# Fitting a minibinder to a TonB family protein

An exposed protein strand poses a chemical problem: its backbone needs hydrogen-bond partners, while the surrounding side chains mix oily surfaces with charges. Such is the site on this target, a TonB family protein from Azospirillum, approached here by a 63-residue minibinder. All structures and changes in binding are computed, not measured.

Target sequence: MAGNRDGVAAAGSAAGTAMGSGMNGSAVADAGAGVGSGGADAMRVYLEEVRRRLQARLAVPAEARRLRLGGTVLVRFTVQGDGSVPGESMAVLSGPGVAVLERAALETVARTAPFPPPPKPATVEVPVLFAVSVR

Starting binder: MSEEIEVRPFIGLAVIYEDEDGNEVIIFLPPGPDEDMTPEEAEEFAREFRRLVRERLRERRRQ

Here is the predicted structure of the unmutated complex.
């Protein structure tokens, strides 16, 4: 039963199989070892690390926890070739209008930077959900 | 204690960029499984994530 409930594994297999013909699907299949699709794969591996670092540093501000403030903040920032994040590249693209949450999201990026050097400089968009749950 | 309210943070990533051949590349990374999201939280994140991605794709196509 555990294997059947493991929709993640099935989705992963389907994504791999279905996406084998993605942007350059024939070339991806030709590579076989993941070399031919290196650009997107390398960036995905890099971004998984970036996400993990940001998630580890992300915390709910005490004010937001006390006042039960939540919402989704969309942050954008640019990672340069050396892994640095220019302060002027960081912006809130959308948010719940709750300054403490928007600042927390930006500060998390600032505190986590610099990141490891990326395969290519990239502008990253980061949806941060501060989920308000009733237990 | 149905009145107990908790705030929990979850983070994903989205990158939309153009590769060397001019193809649009979209990378989405949801929160990891060890974040222990409830089904409700996971559904909320997925809904917000899809909305944001569609909005960003629409903006890029206007370009």
């Amino acid at each position: 039963m555990a294997g059947n409930r493991d929709g993640v594994a099935a989705a992963g297999s389907a994504a791999g199989t279905a996406m084998g013909s993605g942007m350059n699907g024939s070339a991806v299949a030709d590579a076989g070892a993941g070399v031919g699709s290196g650009g997107a794969d390398a960036m995905r591996v890099y971004l998984e690390e970036v996400r993990r670092r940001l998630q580890a540093r992300l915390a709910v501000p005490a004010e937001a926890r006390r006042l039960r403030l939540g919402g989704t903040v969309l942050v954008r920032f640019t990672v340069q070739g050396d892994g640095s994040v220019p302060g002027e590249s960081m912006a809130v693209l959308s948010g719940p209008g709750v300054a403490v949450l928007e600042r927390a999201a930006l500060e998390t990026v600032a505190r986590t930077a610099p990141f490891p050097p990326p395969p290519k400089p990239a502008t990253v968009e980061v949806p941060v959900l501060f989920a308000v749950s009733v237990r | 204690m149905s009145e107990e309210i908790e705030v929990r943070p979850f983070i994903g990533l989205a990158v939309i960029y153009e590769d060397e051949d001019g193809n649009e590349v979209i990378i989405f990374l949801p929160p990891g499984p060890d974040e222990d999201m409830t089904p409700e939280e996971a559904e909320e994140f997925a809904r917000e994530f899809r909305r944001l991605v569609r909005e960003r794709l629409r903006e890029r196509r206007r370009q």

Mutations are always in the binder. Each design is built from the running best, initially the starting binder, and compared with it.

## Isoleucine in place of Phe10, phenylalanine in place of Glu41

If you tried these two mutations, what outcome for binding would you anticipate?

Prediction: A decline. Phe10, in the first strand, pairs its backbone with target Leu129 and rests against Ala131, while Glu41, in the helix, hydrogen-bonds to target Ser133. The new design has no reliable docking arrangement, so neither mutation can be singled out.

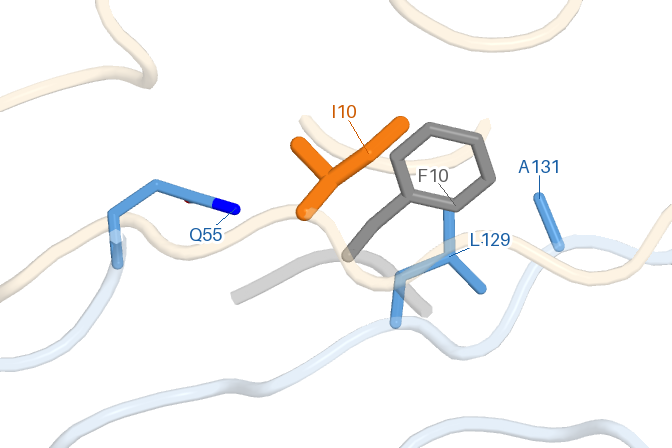
Isoleucine (orange, new) in place of Phe10 (gray, old), with target Gln55, Leu129 and Ala131 in blue. The close-ups each come from a single predicted structure, whose polar contacts are dashed; the discussion ignores those that don't recur across predictions.

## Proline in place of Gly32

How does proline at this loop position look for binding?

Prediction: Poor; binding deteriorates. Gly32 only grazes target Arg51, and with proline the binder cannot be placed with confidence. Proline restricts the backbone, but the contacts do not explain the result.

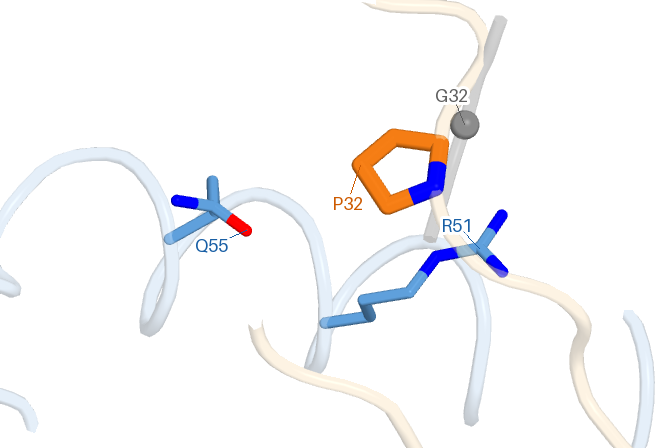
Proline in place of Gly32, with target Arg51 and Gln55.

## Alanine in place of Pro9, proline in place of Glu24

Could you tell me whether this pair improves the binder's affinity for the target?

Prediction: No, affinity is steady. In the first strand, Ala9 keeps proline's contacts with target Gln55, Leu58 and Phe130 but loses Val60. Position 24, in the third strand, makes no lasting target contact either way. Neither mutation is kept.

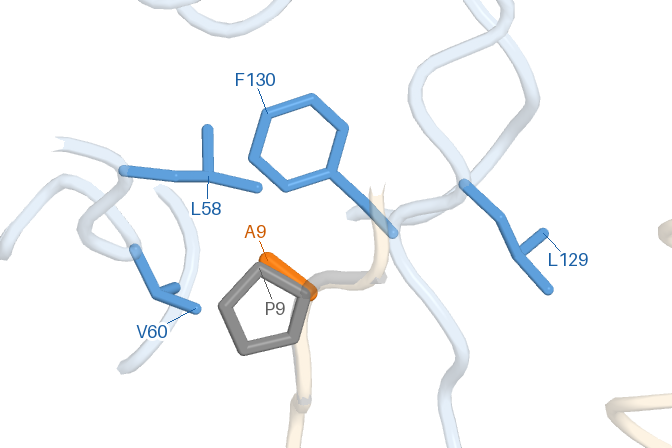
Alanine in place of Pro9, with target Leu58, Val60 and Phe130.

## Alanine in place of Pro9

Evaluate this mutation alone: better binder, worse binder, or equivalent?

Prediction: Better binder, and the new running best. Ala9 still touches target Leu58 and Phe130, giving up Val60 and a hydrogen bond to Gln55. Binder Val7, Leu29 and Phe45 gain contacts with target Arg65, Arg51 and Pro127, respectively. Removing the proline ring may let the strand settle, a benefit that Pro24 apparently masks in the previous design.

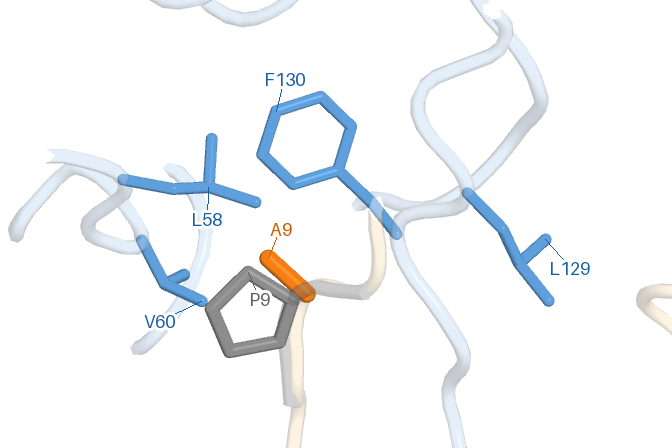
Alanine in place of Pro9, with target Leu58, Val60, Leu129 and Phe130.

## Glycine in place of Glu24, aspartate in place of Glu41

Assuming this variant were built, would it beat the running best at binding the target?

Prediction: Probably not; it would fall short. Glu41 here forms a salt bridge with target Arg135, whereas the shorter aspartate merely brushes Leu129 and Ala131. Lost reach is a plausible cause, though Gly24, away from the interface, could also loosen its strand.

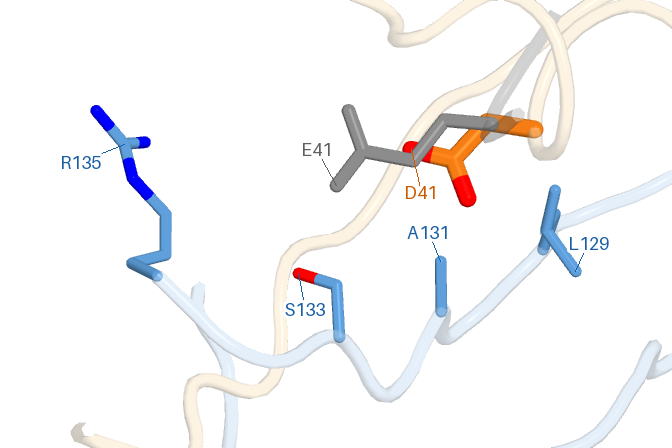
Aspartate in place of Glu41, with target Leu129, Ala131, Ser133 and Arg135.

## Isoleucine in place of Val7, tryptophan in place of Phe10, aspartate in place of Glu48

If you made all three mutations, what would you expect for binding?

Prediction: A decline. Beforehand, Val7 nestles against target Val60, Arg65 and Arg68, Phe10 pairs with target Leu129, and the binder's helical Glu48 touches target Thr72. Afterward, no dependable complex emerges. Two larger side chains might crowd the first strand, but the cause is unresolved.

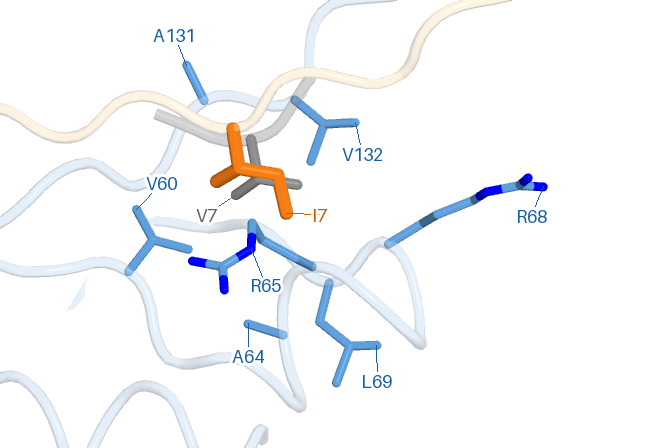
Isoleucine in place of Val7, with target Val60, Arg65 and Arg68.

## Arginine in place of Glu4, lysine in place of Arg56

How do these two basic residues look for binding?

Prediction: Unremarkable, with binding unchanged. Loop position 4 bonds to target Arg135 through its backbone, which survives the charge reversal. In the helix, Lys56 preserves the salt bridge to target Glu125 and avoids Arg56's close approach to the like-charged target Arg76. The running best stays.

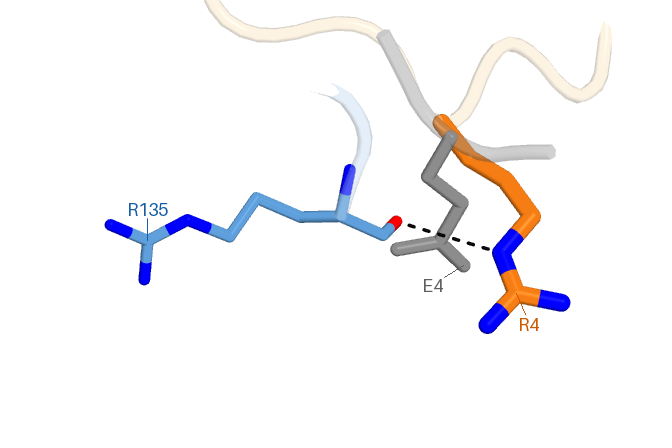
Arginine in place of Glu4, with target Arg135.

## Valine in place of Ala14

Can you say whether valine in the second strand improves affinity?

Prediction: No, affinity is steady. Val14 retains the backbone hydrogen bond to target Glu125 and adds contact with Pro127. That extra touch brings no evident benefit, and Ala14 remains for now.

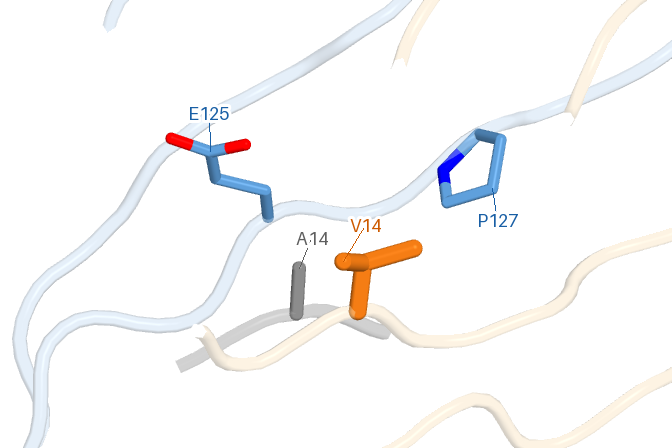
Valine in place of Ala14, with target Glu125 and Pro127.

## Asparagine in place of Met1, leucine in place of Ile11, leucine in place of Ile16

Evaluate this trio: better binder, worse binder, or equivalent?

Prediction: Better binder; all three carry forward. Leu11, in the first strand, meets the same largely oily patch as isoleucine: target Leu54, Gln55, Leu58, Val126 and Val128. Position 1 stays off the target, and position 16 still skims target Thr123. Binder Tyr17 gains contacts with target Gly39 and Ala40. Leucine's shape may suit the patch, but no mutation is isolated.

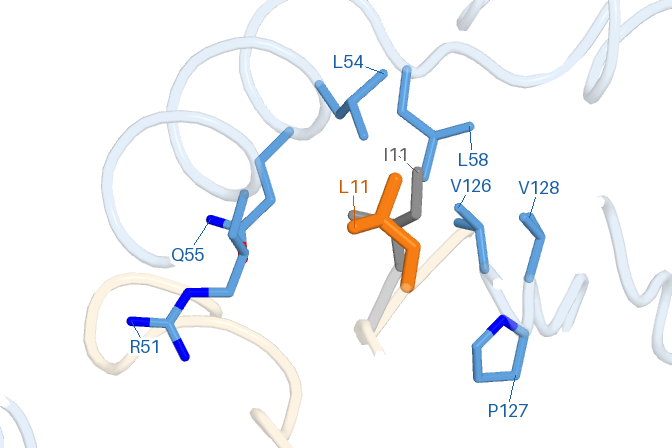
Leucine in place of Ile11, with target Leu54, Gln55, Leu58, Val126 and Val128.

## Alanine in place of Val7, aspartate in place of Pro31

Would a binder with these mutations outdo the running best?

Prediction: Probably not; it would fall short. Ala7 keeps target Val60 but trades Val132 for Arg65. Where Pro31 lightly touches target Arg51 and Gln55, Asp31 forms a salt bridge with Arg44, while nearby binder residues lose their hold on Arg51 and Gln55. Reduced nonpolar bulk or a disturbed loop may outweigh the new charge pair.

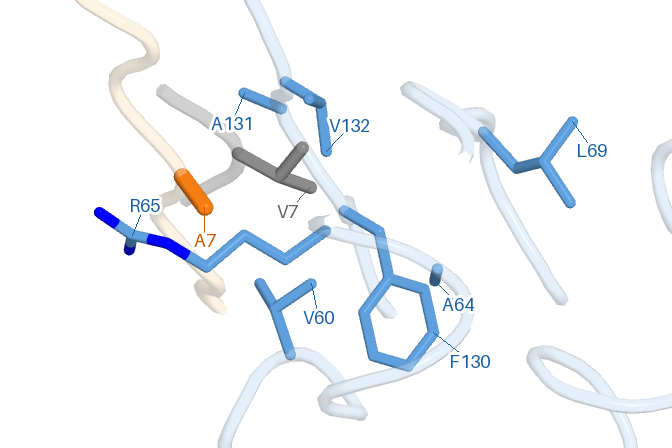
Alanine in place of Val7, with target Val60, Arg65 and Val132.

## Tyrosine in place of Phe10, valine in place of Ala14

If you tried these strand mutations together, what outcome for binding would you anticipate?

Prediction: An improvement, and both are kept. The positions retain their backbone bonds to target Leu129 and Glu125, respectively, and binder Glu41 gains contact with target Ala131. Val14 alone is neutral in an earlier design, which hints at tyrosine and its added hydroxyl, although Tyr10 is never tried alone.

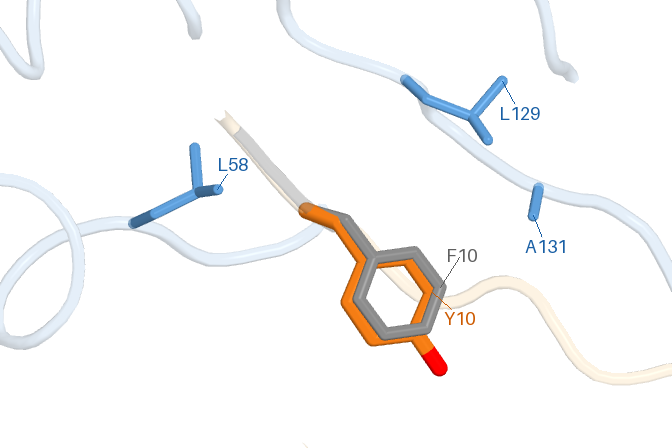
Tyrosine in place of Phe10, with target Leu58, Leu129 and Ala131.

## Valine in place of Ile26

How does this smaller side chain in the third strand look for binding?

Prediction: Unremarkable, with binding unchanged. Neither residue touches the target consistently, which probably explains why one carbon matters so little. Ile26 stays.

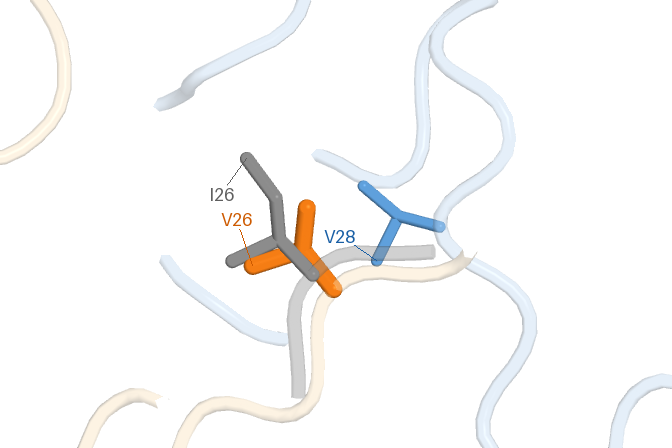
Valine in place of Ile26, with target Val28 and the old binder overlaid on the new pose.

## Proline in place of Gly32

Could you tell me whether this mutation improves the affinity of the current running best?

Prediction: Yes, affinity improves, and Pro32 is adopted. Glycine's backbone hydrogen bond to target Gln55 gives way to a ring resting on Arg51 and Gln55. Binder Leu16 also gains a backbone bond to target Thr123. The same mutation sets back the starting binder, so the intervening changes presumably position the loop to accept it.

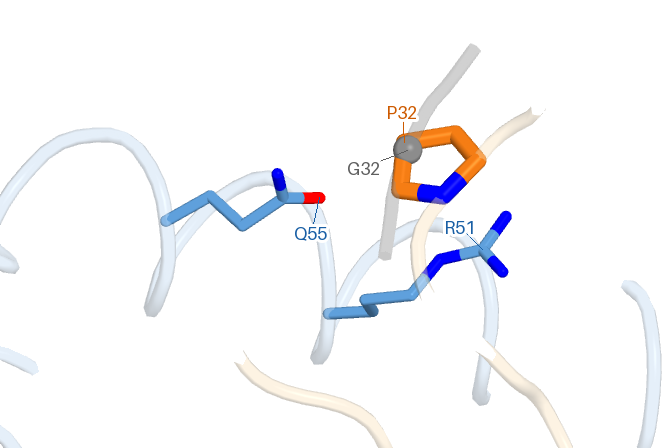
Proline in place of Gly32, with target Arg51 and Gln55 and the old binder overlaid on the new pose.

## Valine in place of Leu13, glutamate in place of Ile27, valine in place of Leu29

Evaluate these second- and third-strand mutations: better binder, worse binder, or equivalent?

Prediction: A far worse binder, with a shifted pose. Val13 keeps target Leu47 and Arg51 but loses Val50 and Val126. Glu27 exchanges nonpolar contact with target Met43 and Leu47 for a salt bridge to Arg44. Val29 retains target Leu47, Glu48 and Arg51. Together, they probably leave the target helix's oily face poorly covered.

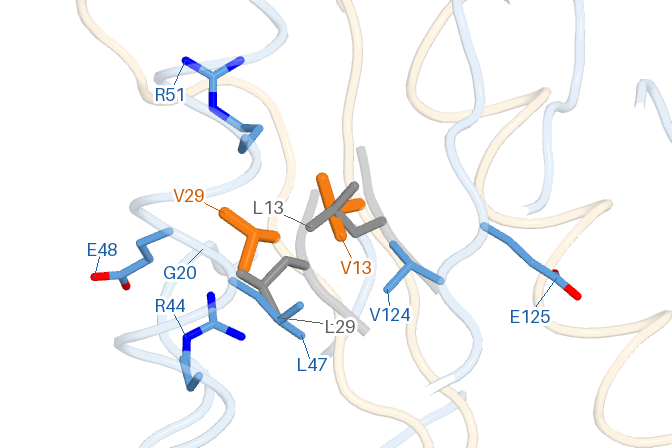
Valine in place of both Leu13 and Leu29, with target Arg44, Leu47, Glu48 and Arg51.

## Valine in place of Leu13

Assuming this single mutant were built, would it beat the running best at binding?

Prediction: Probably not; it would fall short. Valine again misses target Val50 and Val126, suggesting that leucine's length is needed to span helix and strand. The decline is smaller than the triple mutant's, so the changes at 27 and 29 likely add a cost between them.

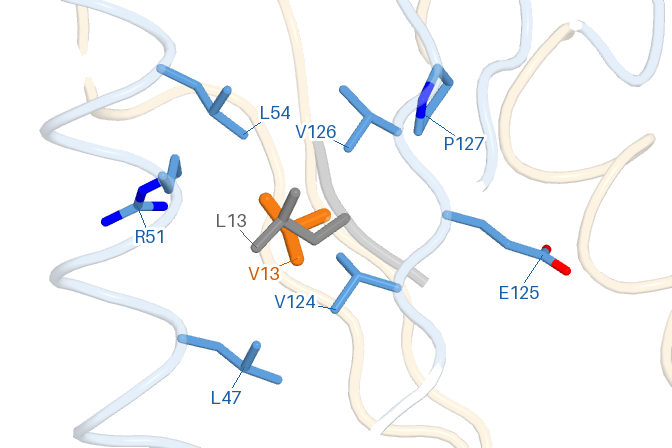
Valine in place of Leu13, with target Leu47, Arg51 and Val126.

## Arginine in place of Glu4, aspartate in place of Glu35

If you tried these loop mutations, what would you expect for binding?

Prediction: A decline. Arg4 keeps the backbone bond to target Arg135, but Asp35 loses glutamate's hydrogen bond to target Gln55. The pose shifts, and a hydrogen bond from binder Tyr10 to target Arg135 disappears. Arg4's earlier tolerance casts suspicion on Asp35, though that earlier design also loses the Gln55 bond without penalty.

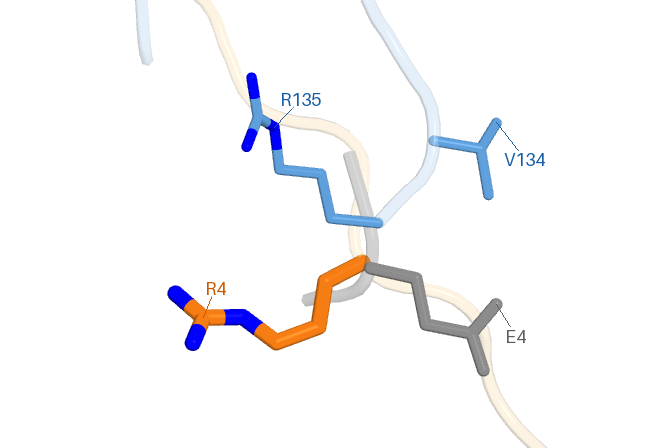
Arginine in place of Glu4, with target Val134 and Arg135.

## Asparagine in place of Arg56

How does this mutation in the helix look for binding?

Prediction: Very poor; binding deteriorates sharply. Arg56 lies against target Glu125 and forms a salt bridge with it. Short, neutral asparagine only brushes target Leu74, Leu93 and Glu125. Since lysine is tolerated, a long, positively charged side chain seems to be what matters.

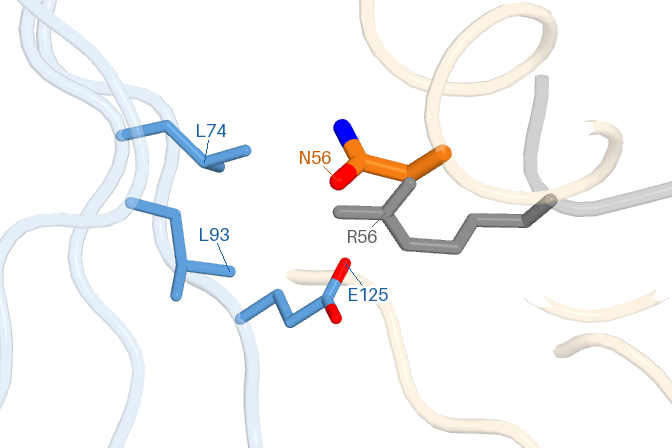
Asparagine in place of Arg56, with target Leu74, Leu93 and Glu125.

## Glutamine in place of Glu44

Can you say whether neutralizing this helix residue improves affinity?

Prediction: No, affinity drops. Both residues lean on target Leu129, yet the pose shifts. The contacts offer no clear explanation, and Glu44 stays.

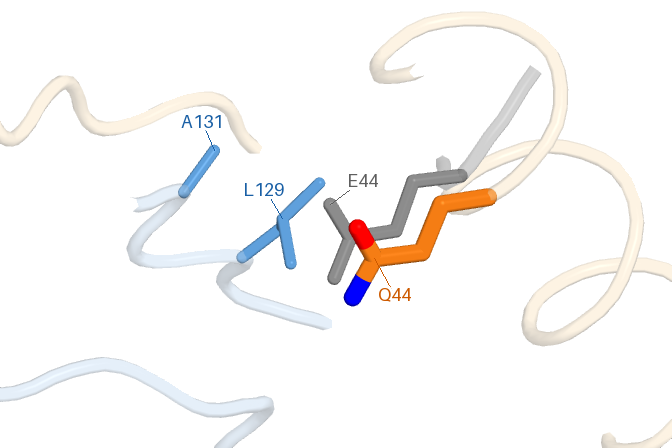
Glutamine in place of Glu44, with target Leu129 and Ala131.

## The resulting binder

The best design overall carries Asn1, Ala9, Tyr10, Leu11, Val14, Leu16 and Pro32. It is predicted to bind far better than the starting binder, through a confidently modelled interface.

Final sequence: NSEEIEVRAYLGLVVLYEDEDGNEVIIFLPPPPDEDMTPEEAEEFAREFRRLVRERLRERRRQ

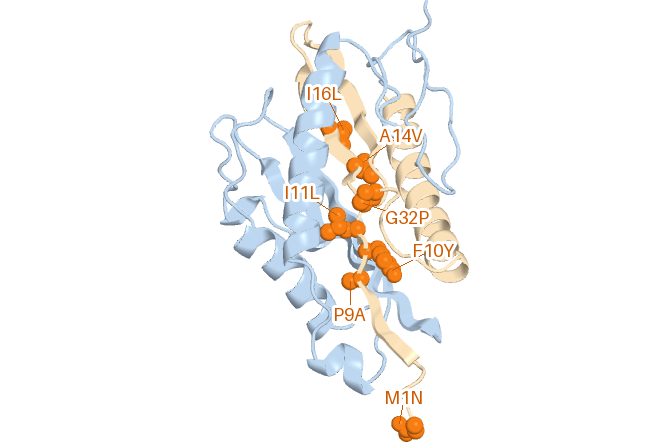
The whole final complex, with the target pale blue, the binder pale orange and side chains that differ from the start as orange spheres.

## What this target wants

The predictions favor a ladder of backbone hydrogen bonds, from the binder's even-numbered positions 4 through 16 to the target's odd-numbered residues from Arg135 down to Thr123. Between those rungs they favor nonpolar side chains: valine at 7 and alanine at 9 against target Phe130, and leucines at 11 and 13 between the target's helix and strand. Binder Ile27 and Leu29 extend this cover over target Leu47, and Pro32 helps once the other mutations are present.

Among polar contacts, the models favor arginine, or possibly lysine, at binder position 56 for target Glu125. The best design also keeps Glu35 for target Gln55, Glu41 and Tyr10 for target Arg135, and Glu44 beside target Leu129.

The predictions argue against shortening Leu13, removing the long positive side chain at 56, or neutralizing Glu44. More tentatively, because the mutations come in groups, they discourage shortening Glu35 or Glu41, resizing Val7, and trading nonpolar contact for a salt bridge to target Arg44.